The target is a thioredoxin family protein from Actinoalloteichus.

Target sequence: MTGLPERVRELAARLLAEPEEDGRPATVALVQLSSTFCAPCRHTRVVLARLARSTPGLRHTELDLGSAPEVGERLRVSRTPTTLVLRADGTEAFRFAGVPKGEALAEALAPLLAPPPPAAGPT

Starting binder sequence: PPYIPEEYYEDIAEDILEGKEKQKAVLKRKGVSTDELEKILELAKNGDYKKAVEAQYRLDAKVQ

The two are predicted to dock like this:
């Protein structure tokens, strides 16, 4: 009932669909909500793209709120950029506005990217 | 403009070039001349990345 807009869920699912080169699944989606003429959106895009390239399992995509204003309204996003941090199951872990500090963001993402604890393994 | 580490200017300039058609379409829809954008694109193509990014940020402030 309180899920993310379908467009956001579909975008994240497509973003995470392809596995990593080593066969491991991608597990965290950064969905950046942006507008076209937005200086901090450009900066954030570059920061997040670099972080995604250097972080296995992390993917970044962007949704322009100018072409999808209903998404911003439903999510109550009044400023761009705002970035949704989504788990592979489509749930939102957290969100942040503005240009992130890459190191602080990497630290915040680390628990989401950690492999799950090994199940009590079948042997 | 906010501090941008030097290594980001080229990446942002390339992003500006990749997004040129989207920017043109928005400016056309808003009835805003593309002249300023064309100057920005020329700076980026010529490798004047810092100038291109700074000019783009001024345009962003006008249009948003």
């Amino acid at each position: 009932m309180t899920g993310l807009p379908e467009r956001v869920r579909e975008l994240a699912a497509r973003l995470l669909a392809e596995p990593e080169e080593d066969g491991r699944p991608a597990t965290v989606a950064l969905v950046q909500l942006s507008s076209t003429f937005c200086a901090p959106c450009r900066h954030t895009r570059v920061v997040l793209a670099r972080l995604a390239r250097s972080t296995p399992g992390l993917r970044h995509t962007e949704l322009d709120l100018g072409s999808a204003p209903e998404v911003g309204e439903r999510l109550r996003v009044s400023r761009t950029p705002t970035t949704l941090v989504l788990r592979a199951d489509g749930t939102e872990a957290f969100r942040f506005a503005g240009v992130p500090k890459g190191e602080a963001l990497a630290e915040a993402l680390a628990p989401l990217l950690a492999p799950p604890p090994p199940a009590a393994g079948p042997t | 403009p906010p501090y941008i580490p030097e290594e980001y200017y080229e990446d942002i300039a390339e992003d500006i070039l990749e997004g040129k058609e989207k920017q043109k379409a928005v400016l056309k829809r808003k009835g805003v001349s593309t002249d300023e954008l064309e100057k920005i694109l020329e700076l980026a193509k010529n490798g004047d990345y810092k100038k291109a990014v700074e000019a783009q940020y001024r345009l962003d402030a006008k249009v948003q």

The structures and binding effects described here are computed predictions, not measurements.

## Step 1: Glu7Asp

Next to the starting design, the Glu7Asp variant is predicted to bind the target better, and it becomes the reference. In the binder's first helix, Glu7 makes only a backbone hydrogen bond with target Arg50. Aspartate keeps that bond and adds a salt bridge to the same arginine. The charge is unchanged, so the shorter side chain probably places it more favorably.

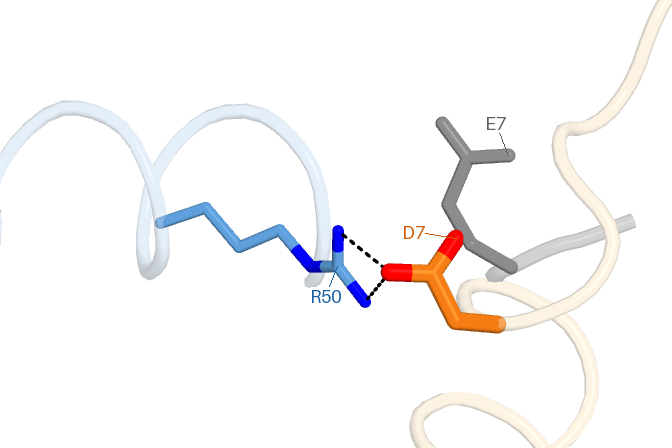
Glu7Asp beside target Arg50, with the old side chain in gray, the new one in orange and target residues in blue. These views use one predicted model apiece and draw its polar contacts as dashes; the text follows the consensus of the predictions, so the two can differ.

## Step 2: Gln23Leu

Carrying Gln23Leu, the design is probably a much weaker binder than the reference. Gln23, further along the first helix, lies against target Phe37 and hydrogen-bonds to target Arg42. Leucine preserves the Phe37 contact but has no polar group to offer the arginine. Although binder Ile12 now reaches Arg42, nonpolar contact seems a poor substitute for the hydrogen bond.

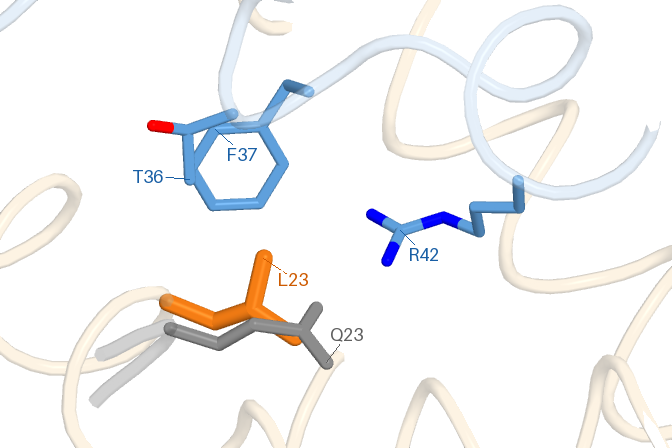
Gln23Leu with target Thr36, Phe37 and Arg42.

## Step 3: Ile4Glu, Val26Ala, Asp60Phe

The binder with Ile4Glu, Val26Ala and Asp60Phe is predicted to underperform the reference by a wide margin. Asp60, in the third helix, hydrogen-bonds to the backbone of target Ala39 and pairs with target Arg42. Phenylalanine covers target residues 37 to 39 but can form neither bond. Ala26 loses target Thr36, and Glu4, in a loop, gives up a marginal contact with target His43. The polar losses are a plausible cause, though the three effects cannot be separated.

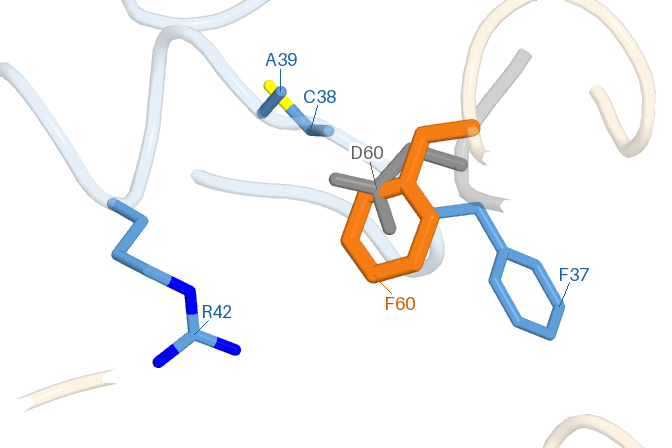
Asp60Phe with target Phe37, Cys38, Ala39 and Arg42.

## Step 4: Ile12Val, Asp60Pro, Gln64Arg

Compared with the reference, the variant with Ile12Val, Asp60Pro and Gln64Arg is expected to bind far worse. It has no reliable modelled placement, so its contacts are unknown. Proline removes the Asp60 carboxylate and tends to disrupt a helix, while valine shortens a side chain that rests on target Val46. Arg64 adds charge at the binder's end, where glutamine only grazes target Phe37.

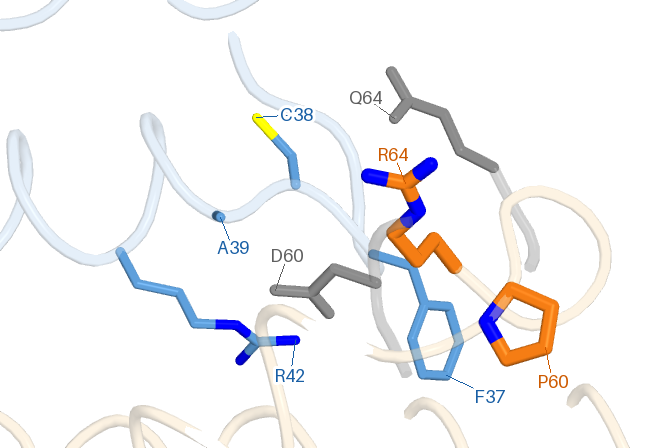
Asp60Pro and Gln64Arg, laid onto the reference pose, with target Phe37, Cys38, Ala39 and Arg42.

## Step 5: Tyr8Leu, Asp60Leu

With Tyr8Leu and Asp60Leu, the design probably binds much more weakly than the reference. Its position on the target is again uncertain. In the reference, Tyr8 of the first helix spreads across target His43, Val46, Val47 and Arg50. Leucine offers less surface there, and at position 60 it cannot supply aspartate's polar bonds. This step alone does not show which mutation matters.

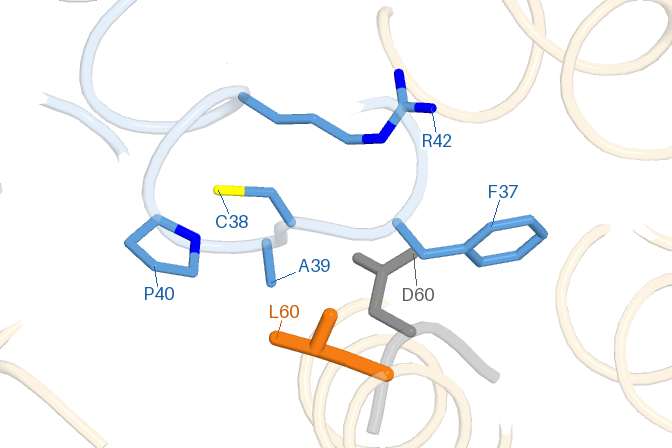
Asp60Leu with target Phe37, Cys38, Ala39, Pro40 and Arg42.

## Step 6: Val26Thr, Leu59Met, Val63Ala

The binder with Val26Thr, Leu59Met and Val63Ala falls far short of the reference in predicted binding. All three positions touch target Phe37 before and after mutation, although Thr26 no longer reaches target Thr36. The contacts therefore explain little. Possibly a more polar threonine, a more flexible methionine and a smaller alanine together enclose the aromatic ring less snugly.

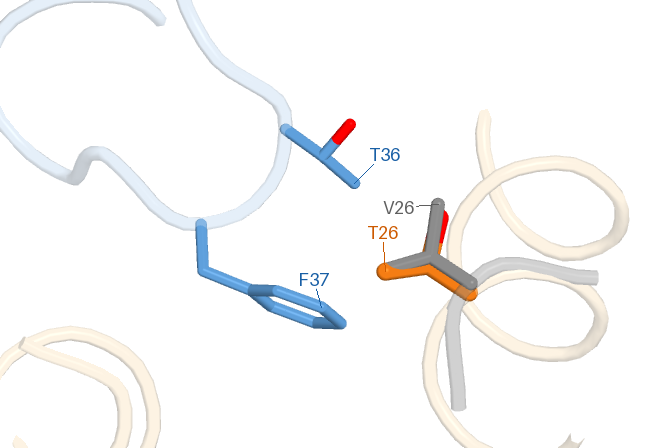
Val26Thr with target Thr36 and Phe37.

## Step 7: Tyr8Leu, Asp11Asn, Gln56Asp

Next to the reference, the variant with Tyr8Leu, Asp11Asn and Gln56Asp is predicted to bind better, and all three mutations are carried forward. Leu8 retains only target Val46. Asn11 also stays on Val46 but loses salt bridges to target Arg50 and Arg53. In the third helix, Asp56 turns a simple contact with target Arg42 into a salt bridge and touches target Ala39.

Nearby, binder Tyr57 gains contact with target Pro40 and a hydrogen bond to His43. These gains may outweigh the losses, though no single mutation can be credited. Since Leu8 is tolerated here, Asp60Leu becomes the likelier cause in step 5.

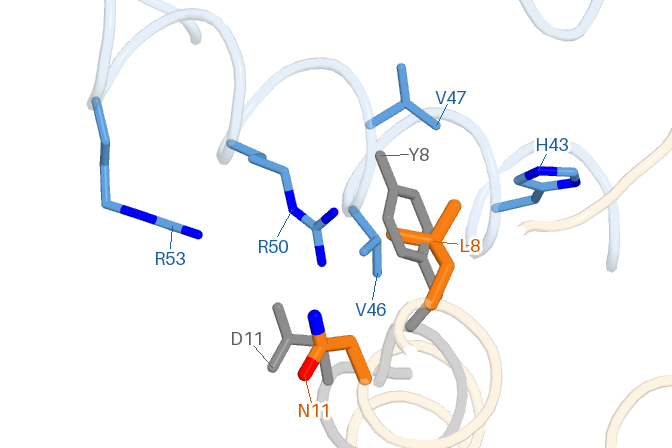
Tyr8Leu and Asp11Asn with target His43, Val46, Val47, Arg50 and Arg53.

## Step 8: Pro2Glu, Lys22Glu, Asp60Ser

Carrying Pro2Glu, Lys22Glu and Asp60Ser, the design is probably a far weaker binder than the new reference. Pro2, in the binder's opening loop, rests on target His43 and Val99, and glutamate leaves both. Glu22 brings a negative charge close to target Asp64, where repulsion is likely. Ser60 keeps the hydrogen bond to the target's Ala39 backbone, so that bond alone does not protect this combination.

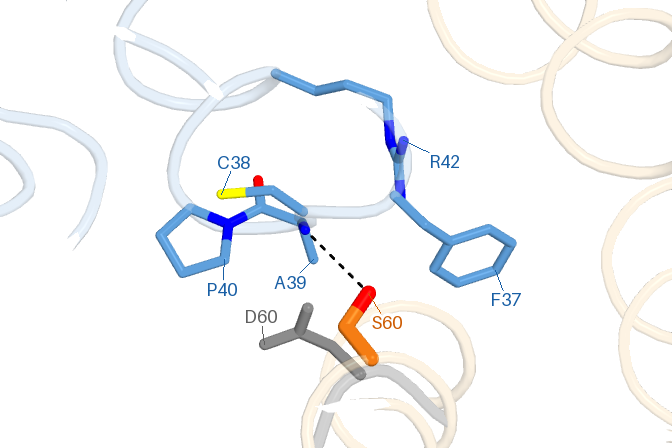
Asp60Ser with target Phe37, Cys38, Ala39, Pro40 and Arg42.

## Step 9: Leu8Glu, Asn11Asp, Tyr57Leu

The binder with Leu8Glu, Asn11Asp and Tyr57Leu is expected to underperform the reference heavily. Glu8 and Asp11 both form salt bridges with target Arg50, but position 8 loses its hold on target Val46. Leu57 keeps only target Ala39, giving up Pro40 and the hydrogen bond to His43. Extra ion pairs apparently cannot repay these losses, perhaps because exposed charges are already well solvated.

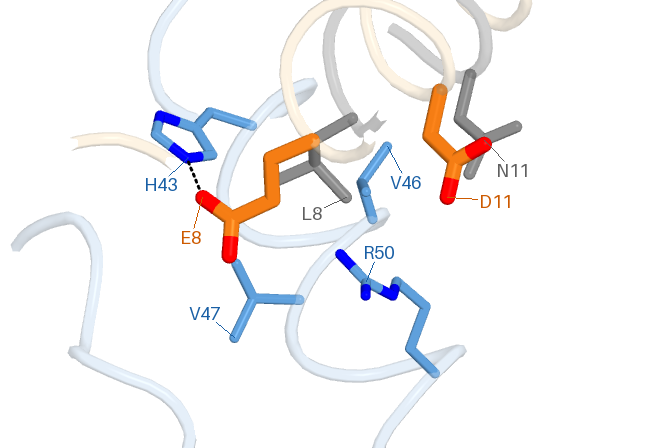
Leu8Glu and Asn11Asp with target His43, Val46, Val47 and Arg50.

## Step 10: Ile4Gln, Asn11Trp, Tyr57Ala

Against the reference, the variant with Ile4Gln, Asn11Trp and Tyr57Ala is predicted to bind far worse. No dependable bound arrangement emerges. Alanine removes the ring and hydroxyl with which Tyr57 engages target Pro40 and His43, and glutamine replaces another His43 neighbor, Ile4. Tryptophan may also be too bulky beside target Val46. Any of these could contribute.

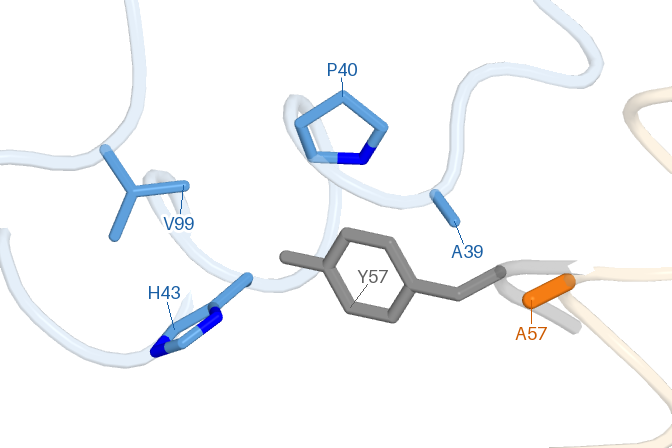
Tyr57Ala with target Ala39, Pro40, His43 and Val99.

## Step 11: Leu8Lys, Asp60Glu

With Leu8Lys and Asp60Glu, the design is probably a much weaker binder than the reference. The model cannot place it with confidence, so explanations are tentative. Lysine puts a positive charge at a position that contacts target Val46 and lies near Arg50. Glutamate preserves the charge of Asp60, but its extra methylene may spoil the fit against the target's Ala39 backbone.

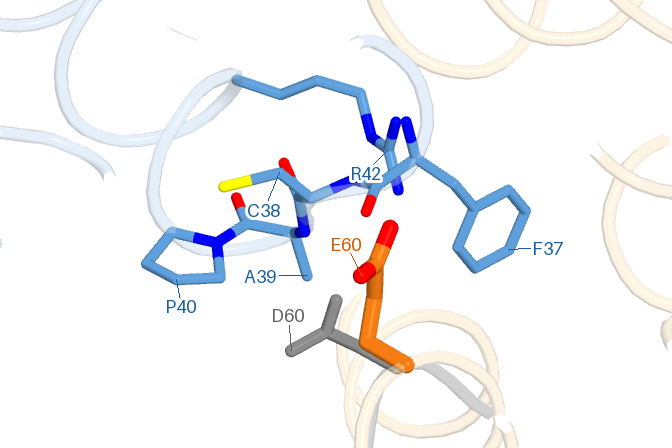
Asp60Glu, laid onto the reference pose, with target Phe37, Cys38, Ala39, Pro40 and Arg42.

## Step 12: Asp56Trp, Val63Ile

The binder with Asp56Trp and Val63Ile trails the reference greatly in predicted binding. Trp56 lies against target Ala39 and Arg42 without the former salt bridge, while Ile63 stays on target Phe37. Binder Asp15 gains a salt bridge to Arg42, but binder Gln23 loses its hydrogen bond to that residue. The large indole may disturb the polar network around the arginine.

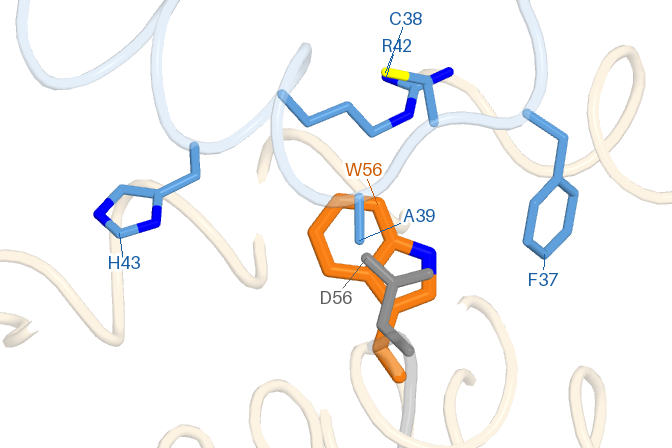
Asp56Trp with target Phe37, Cys38, Ala39, Arg42 and His43.

## Step 13: Asn11Asp, Asp56Met

Next to the reference, the variant with Asn11Asp and Asp56Met is predicted to bind better, and it becomes the new reference. Asp11 restores a salt bridge to target Arg50 while staying on Val46. Met56 gives up the bridge to target Arg42 and joins the nonpolar side chains around Phe37.

Arg42 gains a salt bridge and a backbone hydrogen bond with binder Asp15 and, unlike in step 12, keeps its bond to binder Gln23. Flexible methionine may leave room for this network, although the two mutations' contributions remain unresolved.

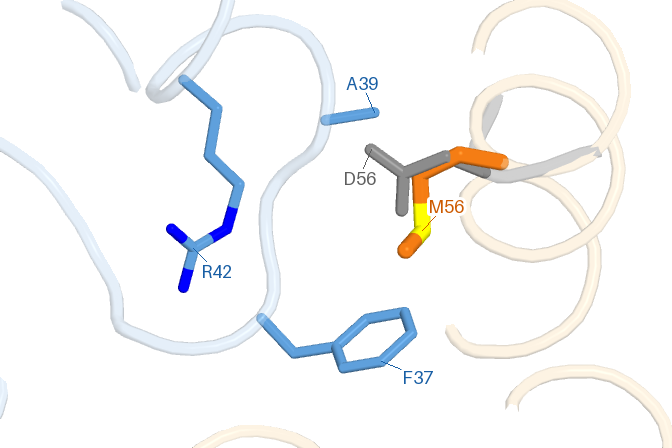
Asp56Met with target Phe37, Ala39 and Arg42.

## Step 14: Asp15Ala, Leu27Met, Asp60Phe

Carrying Asp15Ala, Leu27Met and Asp60Phe, the design probably binds far more weakly than the reference. Ala15 still touches target Arg42 and Arg45 but pairs with neither. Phe60 loses the hydrogen bond to target Ala39, while Met27 keeps its contact with target Phe37. Binder Gln23 also lets go of Arg42. Losing so many polar bonds together plausibly explains the drop.

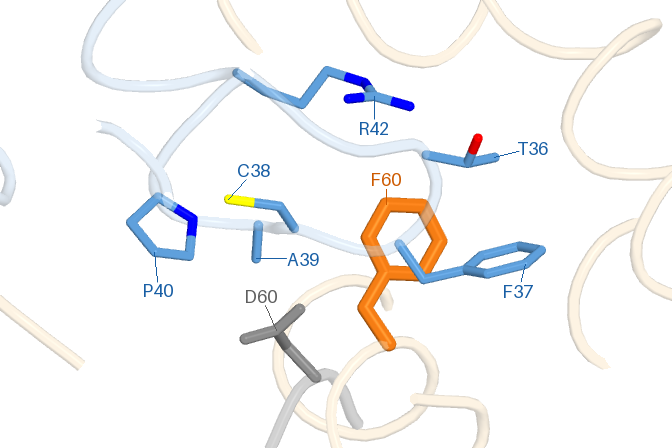
Asp60Phe with target Thr36, Phe37, Cys38, Ala39, Pro40 and Arg42.

## Step 15: Leu8Tyr, Gln23Leu, Lys51Glu

The binder with Leu8Tyr, Gln23Leu and Lys51Glu is predicted to underperform the reference by a large margin. Tyr8 adds target Val47 to the existing contacts with Val46 and Arg50. Leu23 stays against target Phe37 and Arg42 but forfeits the hydrogen bond, the likeliest cause given step 2. Position 51, in the third helix, makes no lasting target contact with either charge.

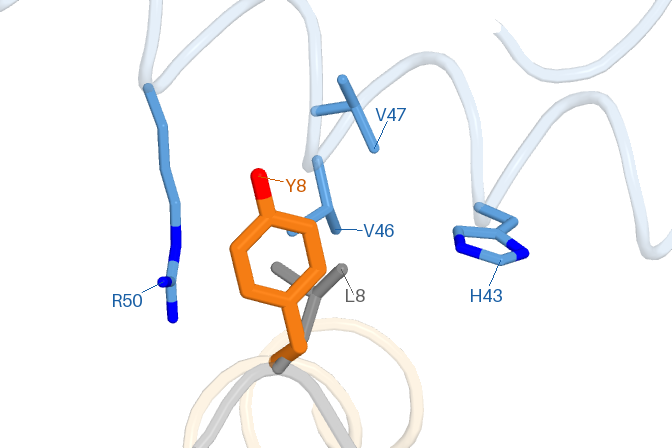
Leu8Tyr with target His43, Val46, Val47 and Arg50.

## Step 16: Leu8Tyr, Gln23Leu

Relative to the reference, the variant with Leu8Tyr and Gln23Leu is expected to bind far worse, so a large loss does not require Lys51Glu. Tyr8 again reaches target Val47, Leu23 extends to target Thr36, and binder Asp60 gains a hydrogen bond to the target's Cys38 backbone. None of this appears to replace the bond between Gln23 and target Arg42.

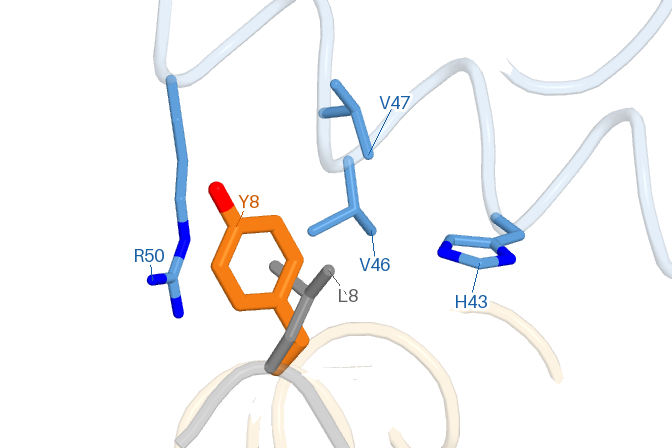
Leu8Tyr with target His43, Val46, Val47 and Arg50.

## What the target asks of a binder

The best design comes from step 13 and differs from the start by Glu7Asp, Tyr8Leu and Gln56Met. It is predicted to bind far better than the starting design, with a confidently modelled interface.

Final binder sequence: PPYIPEDLYEDIAEDILEGKEKQKAVLKRKGVSTDELEKILELAKNGDYKKAVEAMYRLDAKVQ

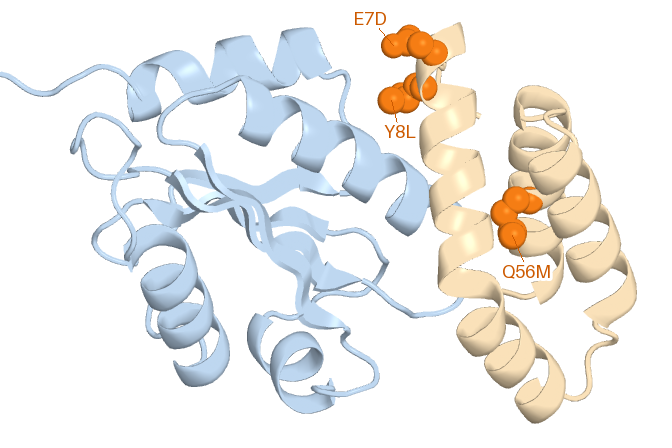
The final complex, with the target in pale blue, the binder in pale orange and the side chains that differ from the start as orange spheres.

The predictions favor polar partners for the target's arginines: binder Asp7 and Asp11 for Arg50, Asp15 for Arg42 and Arg45, and Gln23 for Arg42. They also favor Tyr57, which covers target Ala39 and Pro40 and hydrogen-bonds to His43, and Asp60 against the Ala39 backbone. Every variant altering position 57 or 60 fares much worse in the models, though always with other mutations present.

Nonpolar side chains complete the favored interface. Binder Val26, Leu27, Met56, Leu59 and Val63 surround target Phe37, Leu8 and Ile12 cover Val46, and Pro2 and Ile4 rest on Val99 and His43, respectively.

The clearest predicted liability is replacing Gln23 with leucine. Less certainly, since they occur only in combinations, the predictions argue against a charge at binder position 8, an acid at 22 near target Asp64, tryptophan at 11 or 56, and removing the carboxylate at 15.